The starting design is a 94-residue minibinder that lays its strands against an Ig-like C2-type domain of human Contactin-4.

Target sequence: PNWIQKINDIHVAMEENVFWECKANGRPKPTYKWLKNGEPLLTRDRIQIEQGTLNITIVNLSDAGMYQCLAENKHGVIFSNAELS

Starting binder: GKSAEVEVDDKPILRVEIEKLEESDDRVRVRVKVYNSDNEVIVDAMPRKISDDVFASTYVNRKHGIRAFIVLIRDGDKIKLILSLNGVQFEIIQ

Here is the predicted structure of the unmutated complex.
């Protein structure tokens, strides 16, 4: 796969919202995964994940970290990295 | 384990070691170490398995001011390591 849209570092105040979108092309169409500090990140509570989109509402200190978007198909995998501070 | 050097202008600036700590039918554990030109360890990470052939982690070294993203991809007999150090990306194929 190849990137159409990568993610970039975000600096936010507490209780603001964060939105990231990564997009990749490829055949077959790639699937997406999100990681925080090297660990799988899934939809829960204030965190909403849909394919290559990640929303974090009402950011708190625990949301700071190193994030990765992974786009994968049978032909390969690519990553886009960003930090939230 | 496997070892590689990253060079700029024919001078090694990083040395990377990939060590397989454990491999069984159900479990593979690997360690990735990165050394700077002074032979100091600036990254020492154990990437987690994310999918069948993909391992990932982050690493923070406050002493050397390093913030690293690490992705290791297996492709048959080859290993592709994608390493980002403070926003600078390196790709190493072994």
């Amino acid at each position: 796969p190849n990137w159409i849209q990568k993610i970039n570092d975000i600096h936010v105040a507490m209780e603001e919202n964060v939105f990231w979108e990564c997009k990749a092309n490829g055949r077959p169409k790639p699937t997406y995964k999100w990681l925080k500090n090297g660990e799988p990140l899934l939809t829960r509570d204030r965190i909403q994940i849909e394919q290559g989109t990640l929303n974090i509402t009402i950011v708190n200190l625990s949301d700071a970290g190193m994030y990765q978007c992974l786009a994968e198909n049978k032909h390969g995998v690519i990553f886009s990295n960003a930090e939230l501070s | 384990g496997k070892s590689a050097e990253v060079e700029v202008d024919d001078k090694p600036i990083l040395r990377v070691e990939i060590e397989k700590l454990e491999e069984s039918d159900d479990r593979v554990r690997v360690r990735v170490k990165v050394y700077n030109s002074d032979n100091e360890v600036i990254v020492d990470a154990m990437p987690r398995k994310i999918s069948d052939d993909v391992f990932a982690s982050t690493y923070v070294n406050r002493k050397h001011g390093i913030r690293a993203f690490i992705v290791l991809i297996r492709d048959g007999d080859k290993i592709k390591l994608i390493l980002s150090l403070n926003g600078v990306q390196f790709e190493i194929i072994q």

Binder strand 7 supplies much of the interface: F69 rests against target M66, Q68 and N81, R67 meets target M66 and forms a salt bridge with target E83, V71 covers target F79, and I73 touches target V77. On binder strand 6, V54 also meets target V77, and T58 lies against target N37 and M66. On strand 5, I50 contacts target L35 and P40, and S51 hydrogen-bonds to target E72.

Every structure and binding outcome here is a computed prediction, not a measurement. Each step alters the parent sequence, meaning the best design so far, and is compared with it. Residues belong to the binder unless marked as the target's.

## Step 1

Problem: Identify the impact of V54L+F69S on predicted binding strength.

Solution: Predicted strength falls sharply, and no reliable binding pose emerges. Serine cannot fill the space of the F69 ring against target M66, Q68 and N81. That is a likely cause, although the larger leucine beside target V77 may contribute.

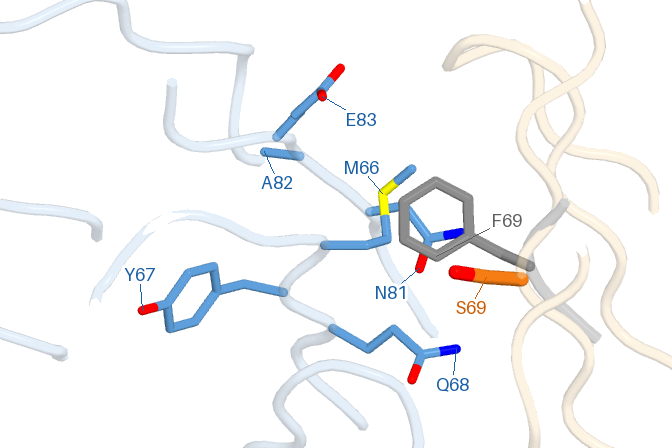
F69S is shown near target M66, Q68 and N81, with the old side chain gray, the new one orange and target residues blue. Throughout, dashed lines are the polar contacts of just the one model drawn; a bond that most other predictions lack is treated as absent in the text.

## Step 2

Problem: Could I42V+V60R give the binder a tighter predicted hold?

Solution: No, the modelled hold stays similar, and the parent sequence is kept. Position 42, on strand 4, makes no lasting target contact with either side chain. V60, on strand 6, only grazes target M66, whereas arginine forms a salt bridge with target E83. R67 gains a bridge to target D9 but loses its packing against target E83, so new charge pairs need not bring a net gain.

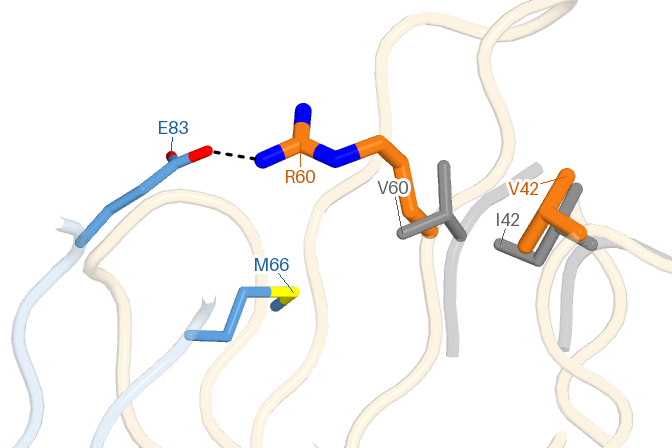
V60R and I42V are shown with target M66 and E83.

## Step 3

Problem: Predict the effect of I50V+I73V on complex formation.

Solution: Complex formation is predicted to be about the same, and neither substitution is kept. Each side chain loses one carbon. V50 retains target L35 but not P40, V73 still reaches target V77, and R67 loses its packing against target E83. Modest trimming appears tolerable here.

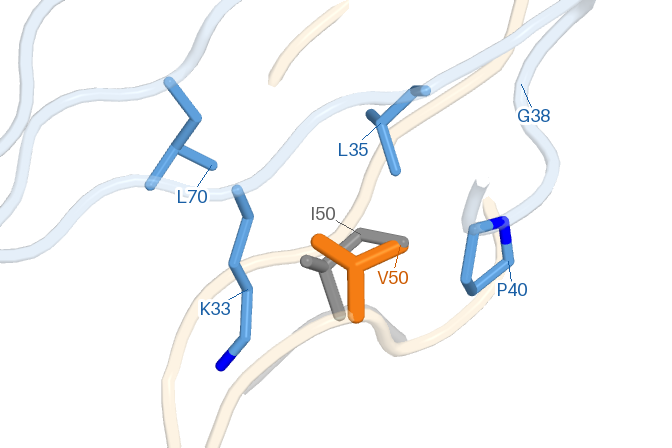
I50V is shown near target L35 and P40.

## Step 4

Problem: How does I50F+F69M affect predicted binding strength?

Solution: Predicted strength drops greatly, leaving the binder's placement uncertain. Phenylalanine may crowd target L35 and P40, while flexible methionine lacks the flat ring that lies against target M66 and Q68. Either could be responsible, even though both remain hydrophobic.

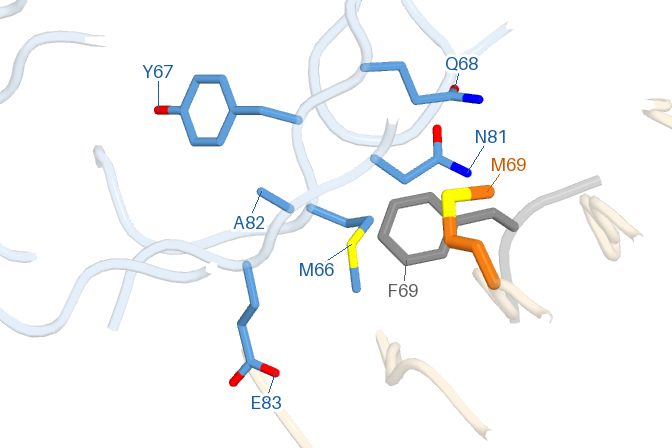
F69M is shown near target M66, Q68 and N81.

## Step 5

Problem: Could R67S+F69Y tighten the modelled hold?

Solution: No, the predicted hold is far looser, with no dependable pose. Serine has neither the charge nor the reach for R67's bridge to target E83. Tyrosine keeps the ring but adds a hydroxyl that may be costly to bury. The two effects cannot be separated.

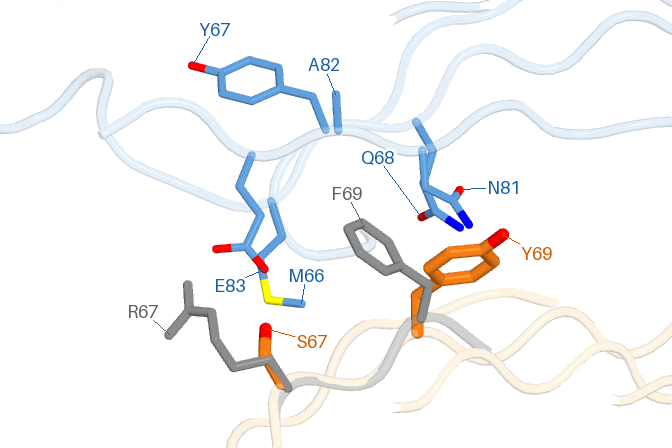
F69Y and R67S, overlaid on the earlier design's pose, are shown with target M66, Q68, N81 and E83.

## Step 6

Problem: Predict what R48E+V60L does to complex formation.

Solution: Complex formation is predicted to be disfavoured, and the pose becomes uncertain. R48, on strand 5, brushes target G38 and E39, so glutamate there may be repelled by the target's acid. Leucine also adds bulk beside target M66, and its share is unknown.

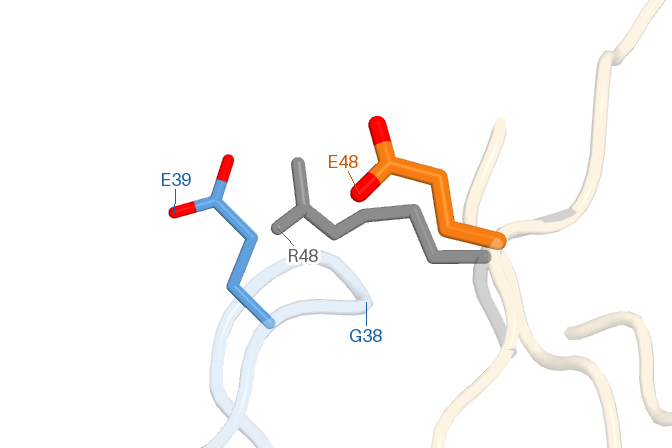
R48E is shown beside target G38 and E39.

## Step 7

Problem: Identify the impact of T58L+R67Y on computed binding strength.

Solution: Computed strength decreases steeply, and the binder cannot be placed reliably. Leucine may be too large for T58's spot against target N37 and M66, and uncharged tyrosine cannot replace the salt bridge to target E83.

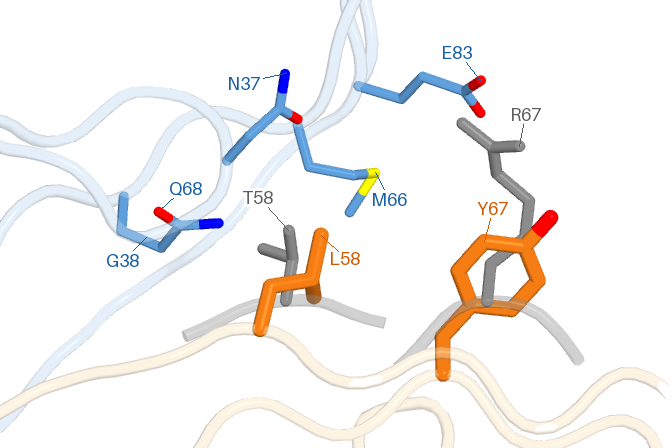
T58L and R67Y are shown with target N37, M66 and E83.

## Step 8

Problem: Could V60R+V71G give a tighter predicted hold on the target?

Solution: Yes, the predicted hold is far tighter, and this variant becomes the parent sequence. As in step 2, R60 bridges to target E83, while R67 gains target D9 and loses packing against target E83. G71 hardly reaches target F79, but A56 on strand 6 now meets that ring, and F69 extends its contacts to target A82.

Because V60R made little difference alongside I42V, removing the V71 side chain probably matters, perhaps by letting the sheets settle closer. V71G is not tested alone, however, so the gain may need both substitutions.

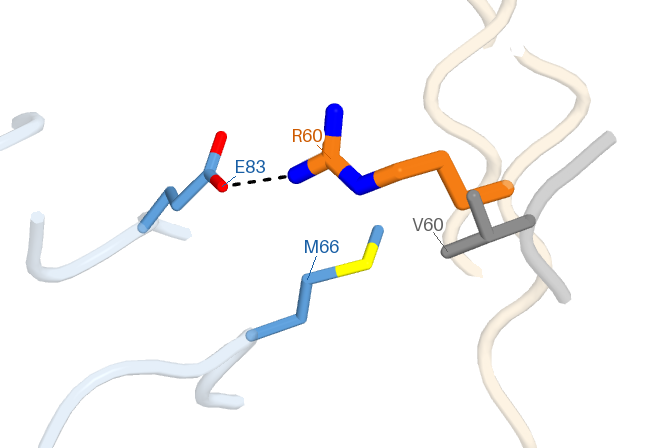
V60R is shown with target M66 and E83.

## Step 9

Problem: Predict the effect of A56S+F69L on complex formation.

Solution: Complex formation is predicted to be strongly disfavoured, with no trustworthy pose. Serine puts a polar group where A56 meets target F79, and leucine probably covers less of target M66, Q68, N81 and A82 than a ring does. Either could undermine the packing.

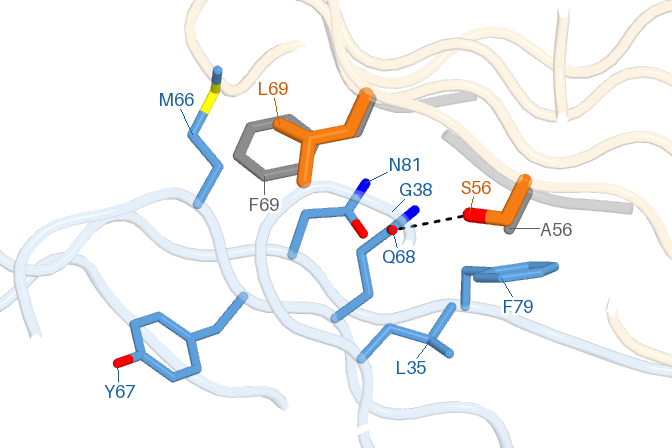
F69L and A56S are shown with target M66, Q68, F79 and N81.

## Step 10

Problem: What does V54I+G71W do to predicted binding strength?

Solution: Predicted strength decreases greatly. I54 adds target L70 and F79 to its contacts, and I73 also reaches target F79. W71 spreads across target L35, Q68, C69, L70 and F79 and hydrogen-bonds to target N81. Yet A56 loses target F79, and the backbone hydrogen bond from binder I70 to target Q68 disappears. Tryptophan plausibly wedges the sheets apart, costing more than its contacts repay.

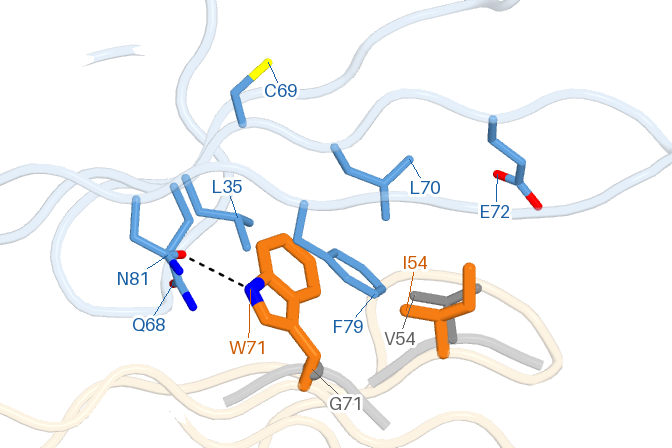
V54I and G71W are shown with target L35, Q68, L70, F79 and N81.

## Step 11

Problem: Could S51V+F69D strengthen the expected hold?

Solution: No, the expected hold is much looser, and the complex has no clear arrangement. S51 only skims target E72 in the parent sequence, so suspicion falls mainly on aspartate, which puts a charge in the ring's place beside target M66. A contribution from valine remains possible.

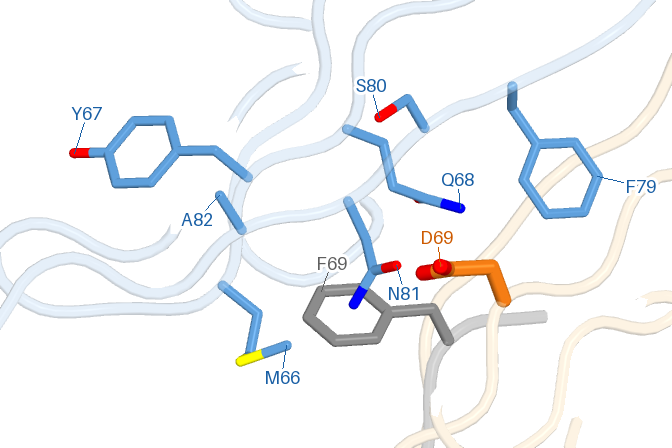
F69D is shown near target M66, Q68, N81 and A82.

## Step 12

Problem: Predict how S51A+T58A affects complex formation.

Solution: The pair is predicted to leave complex formation largely unaffected and is not kept. Position 51 trades a faint contact with target E72 for one with target K33. A58 still meets target N37 and M66, and R67 gains packing against target M66 and E83. Neither hydroxyl seems essential.

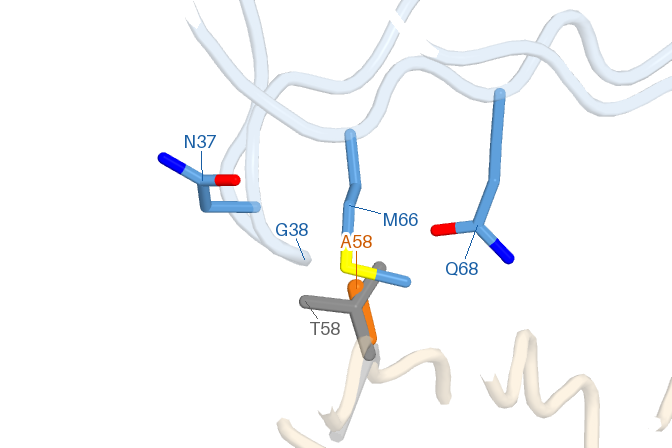
T58A is shown beside target N37 and M66.

## Step 13

Problem: Identify the impact of S57A+S84D on modelled binding strength.

Solution: Modelled strength increases, and both substitutions join the parent sequence. On strand 8, S84 scarcely reaches target N81, whereas aspartate hydrogen-bonds to it, a carboxylate being a good partner for an amide. Position 57, on strand 6, stays in light contact with target G38 and Q68, and R67 gains packing against target M66. The new bond is the most visible explanation, though alanine may help.

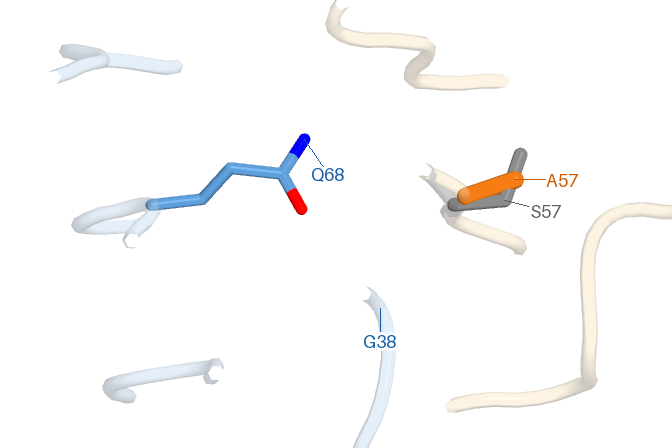
S57A is shown beside target G38 and Q68.

## Step 14

Problem: Could V54I+R62H give a tighter computed hold?

Solution: No, the computed hold stays similar, so the parent sequence stands. I54 keeps target V77 and adds target L70, while loop position 62 has no persistent target contact before or after. Tolerance of V54I here points to G71W as the likelier culprit in step 10.

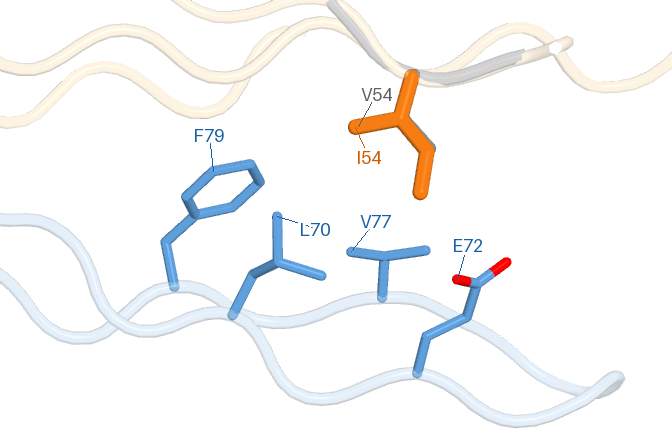
V54I is shown with target L70, V77 and F79.

## Step 15

Problem: Predict the effect of I50V+R67K on complex formation.

Solution: Little change is predicted, and the pair is not carried forward. V50 retains target L35 and P40, and lysine reproduces arginine's packing and its bridges to target D9 and E83. S51 regains its bond to target E72, and V54 adds target L70 and F79, without evident benefit. Either long, positive side chain seems to serve at 67.

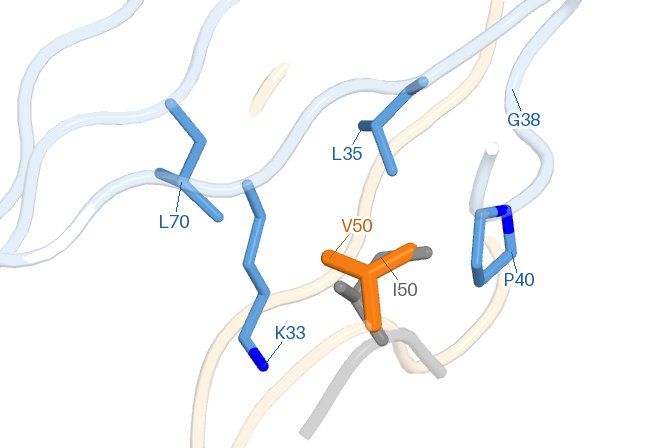
I50V is shown with target L35 and P40.

## Step 16

Problem: How does I50G+T58F change expected binding strength?

Solution: Expected strength falls sharply, and no convincing pose is found. Glycine leaves no side chain to cover target L35 and P40, while phenylalanine may overfill the space by target N37 and M66. A gap, a clash or both could explain the loss.

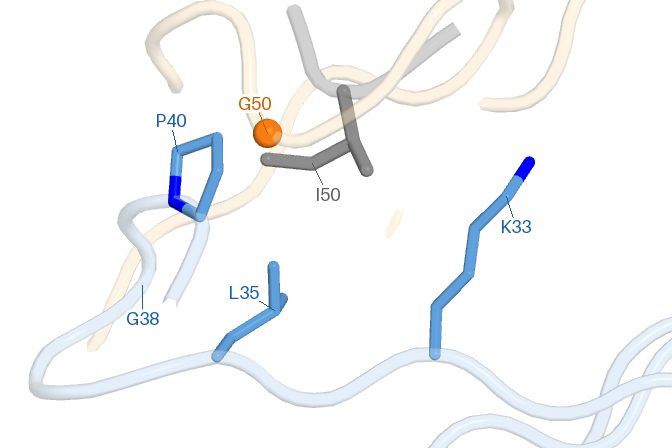
I50G is shown near target L35 and P40.

## Step 17

Problem: Could I50V+T58A tighten the predicted hold?

Solution: No, the predicted hold is similar, and the parent sequence stays. V50 keeps target L35 but loses target P40, and A58 retains target N37 and M66. S51 bonds to target E72, and V54 gains target F79. The contrast with step 16 suggests that these positions accept mild trimming more readily than drastic changes in size.

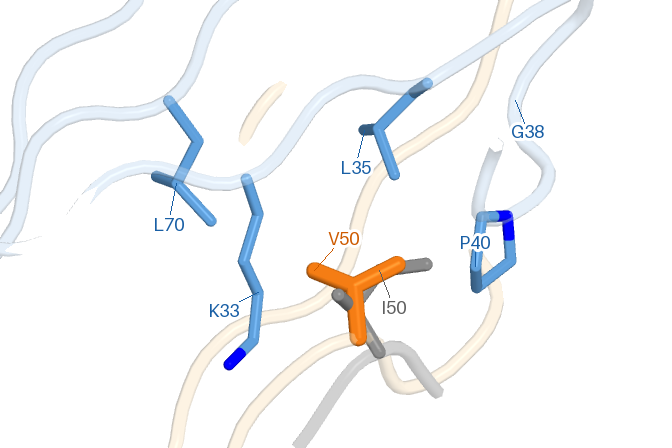
I50V is shown among target K33, L35 and P40.

## What the target wants

The best design comes from step 13 and carries S57A+V60R+V71G+S84D. It is predicted to bind far better than the starting design, with a confidently modelled interface.

Final binder: GKSAEVEVDDKPILRVEIEKLEESDDRVRVRVKVYNSDNEVIVDAMPRKISDDVFAATYRNRKHGIRAFIGLIRDGDKIKLILDLNGVQFEIIQ

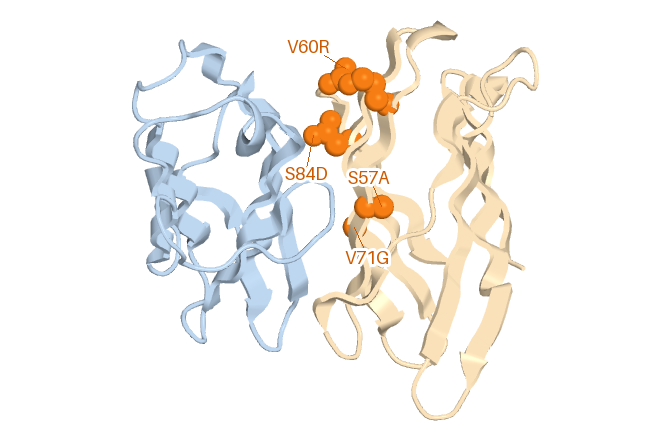
The final complex is shown with the target pale blue, the binder pale orange and side chains that differ from the start as orange spheres.

The predictions favour phenylalanine at 69, against target M66, Q68, N81 and A82. Every variant replacing it fares far worse, although each carries a second substitution. They also favour a close fit between the sheets, with glycine at 71 and a backbone hydrogen bond from I70 to target Q68. Aliphatic side chains complete the packing: isoleucine or valine at 50 for target L35, either at 54 and 73 for target V77, and I82 for target F79. Position 58 suits a small residue such as threonine or alanine.

Around this core, the predictions favour positive charges facing the target's acids: R48 with target E39, R60 with target E83, and arginine or lysine at 67 with target D9 and E83. D84 offers target N81 a hydrogen-bond partner. As far as paired substitutions can show, the changes to avoid are bulk at 58 or 71, glycine or a ring at 50, an acid at 48, and loss of either the charge at 67 or the phenylalanine at 69.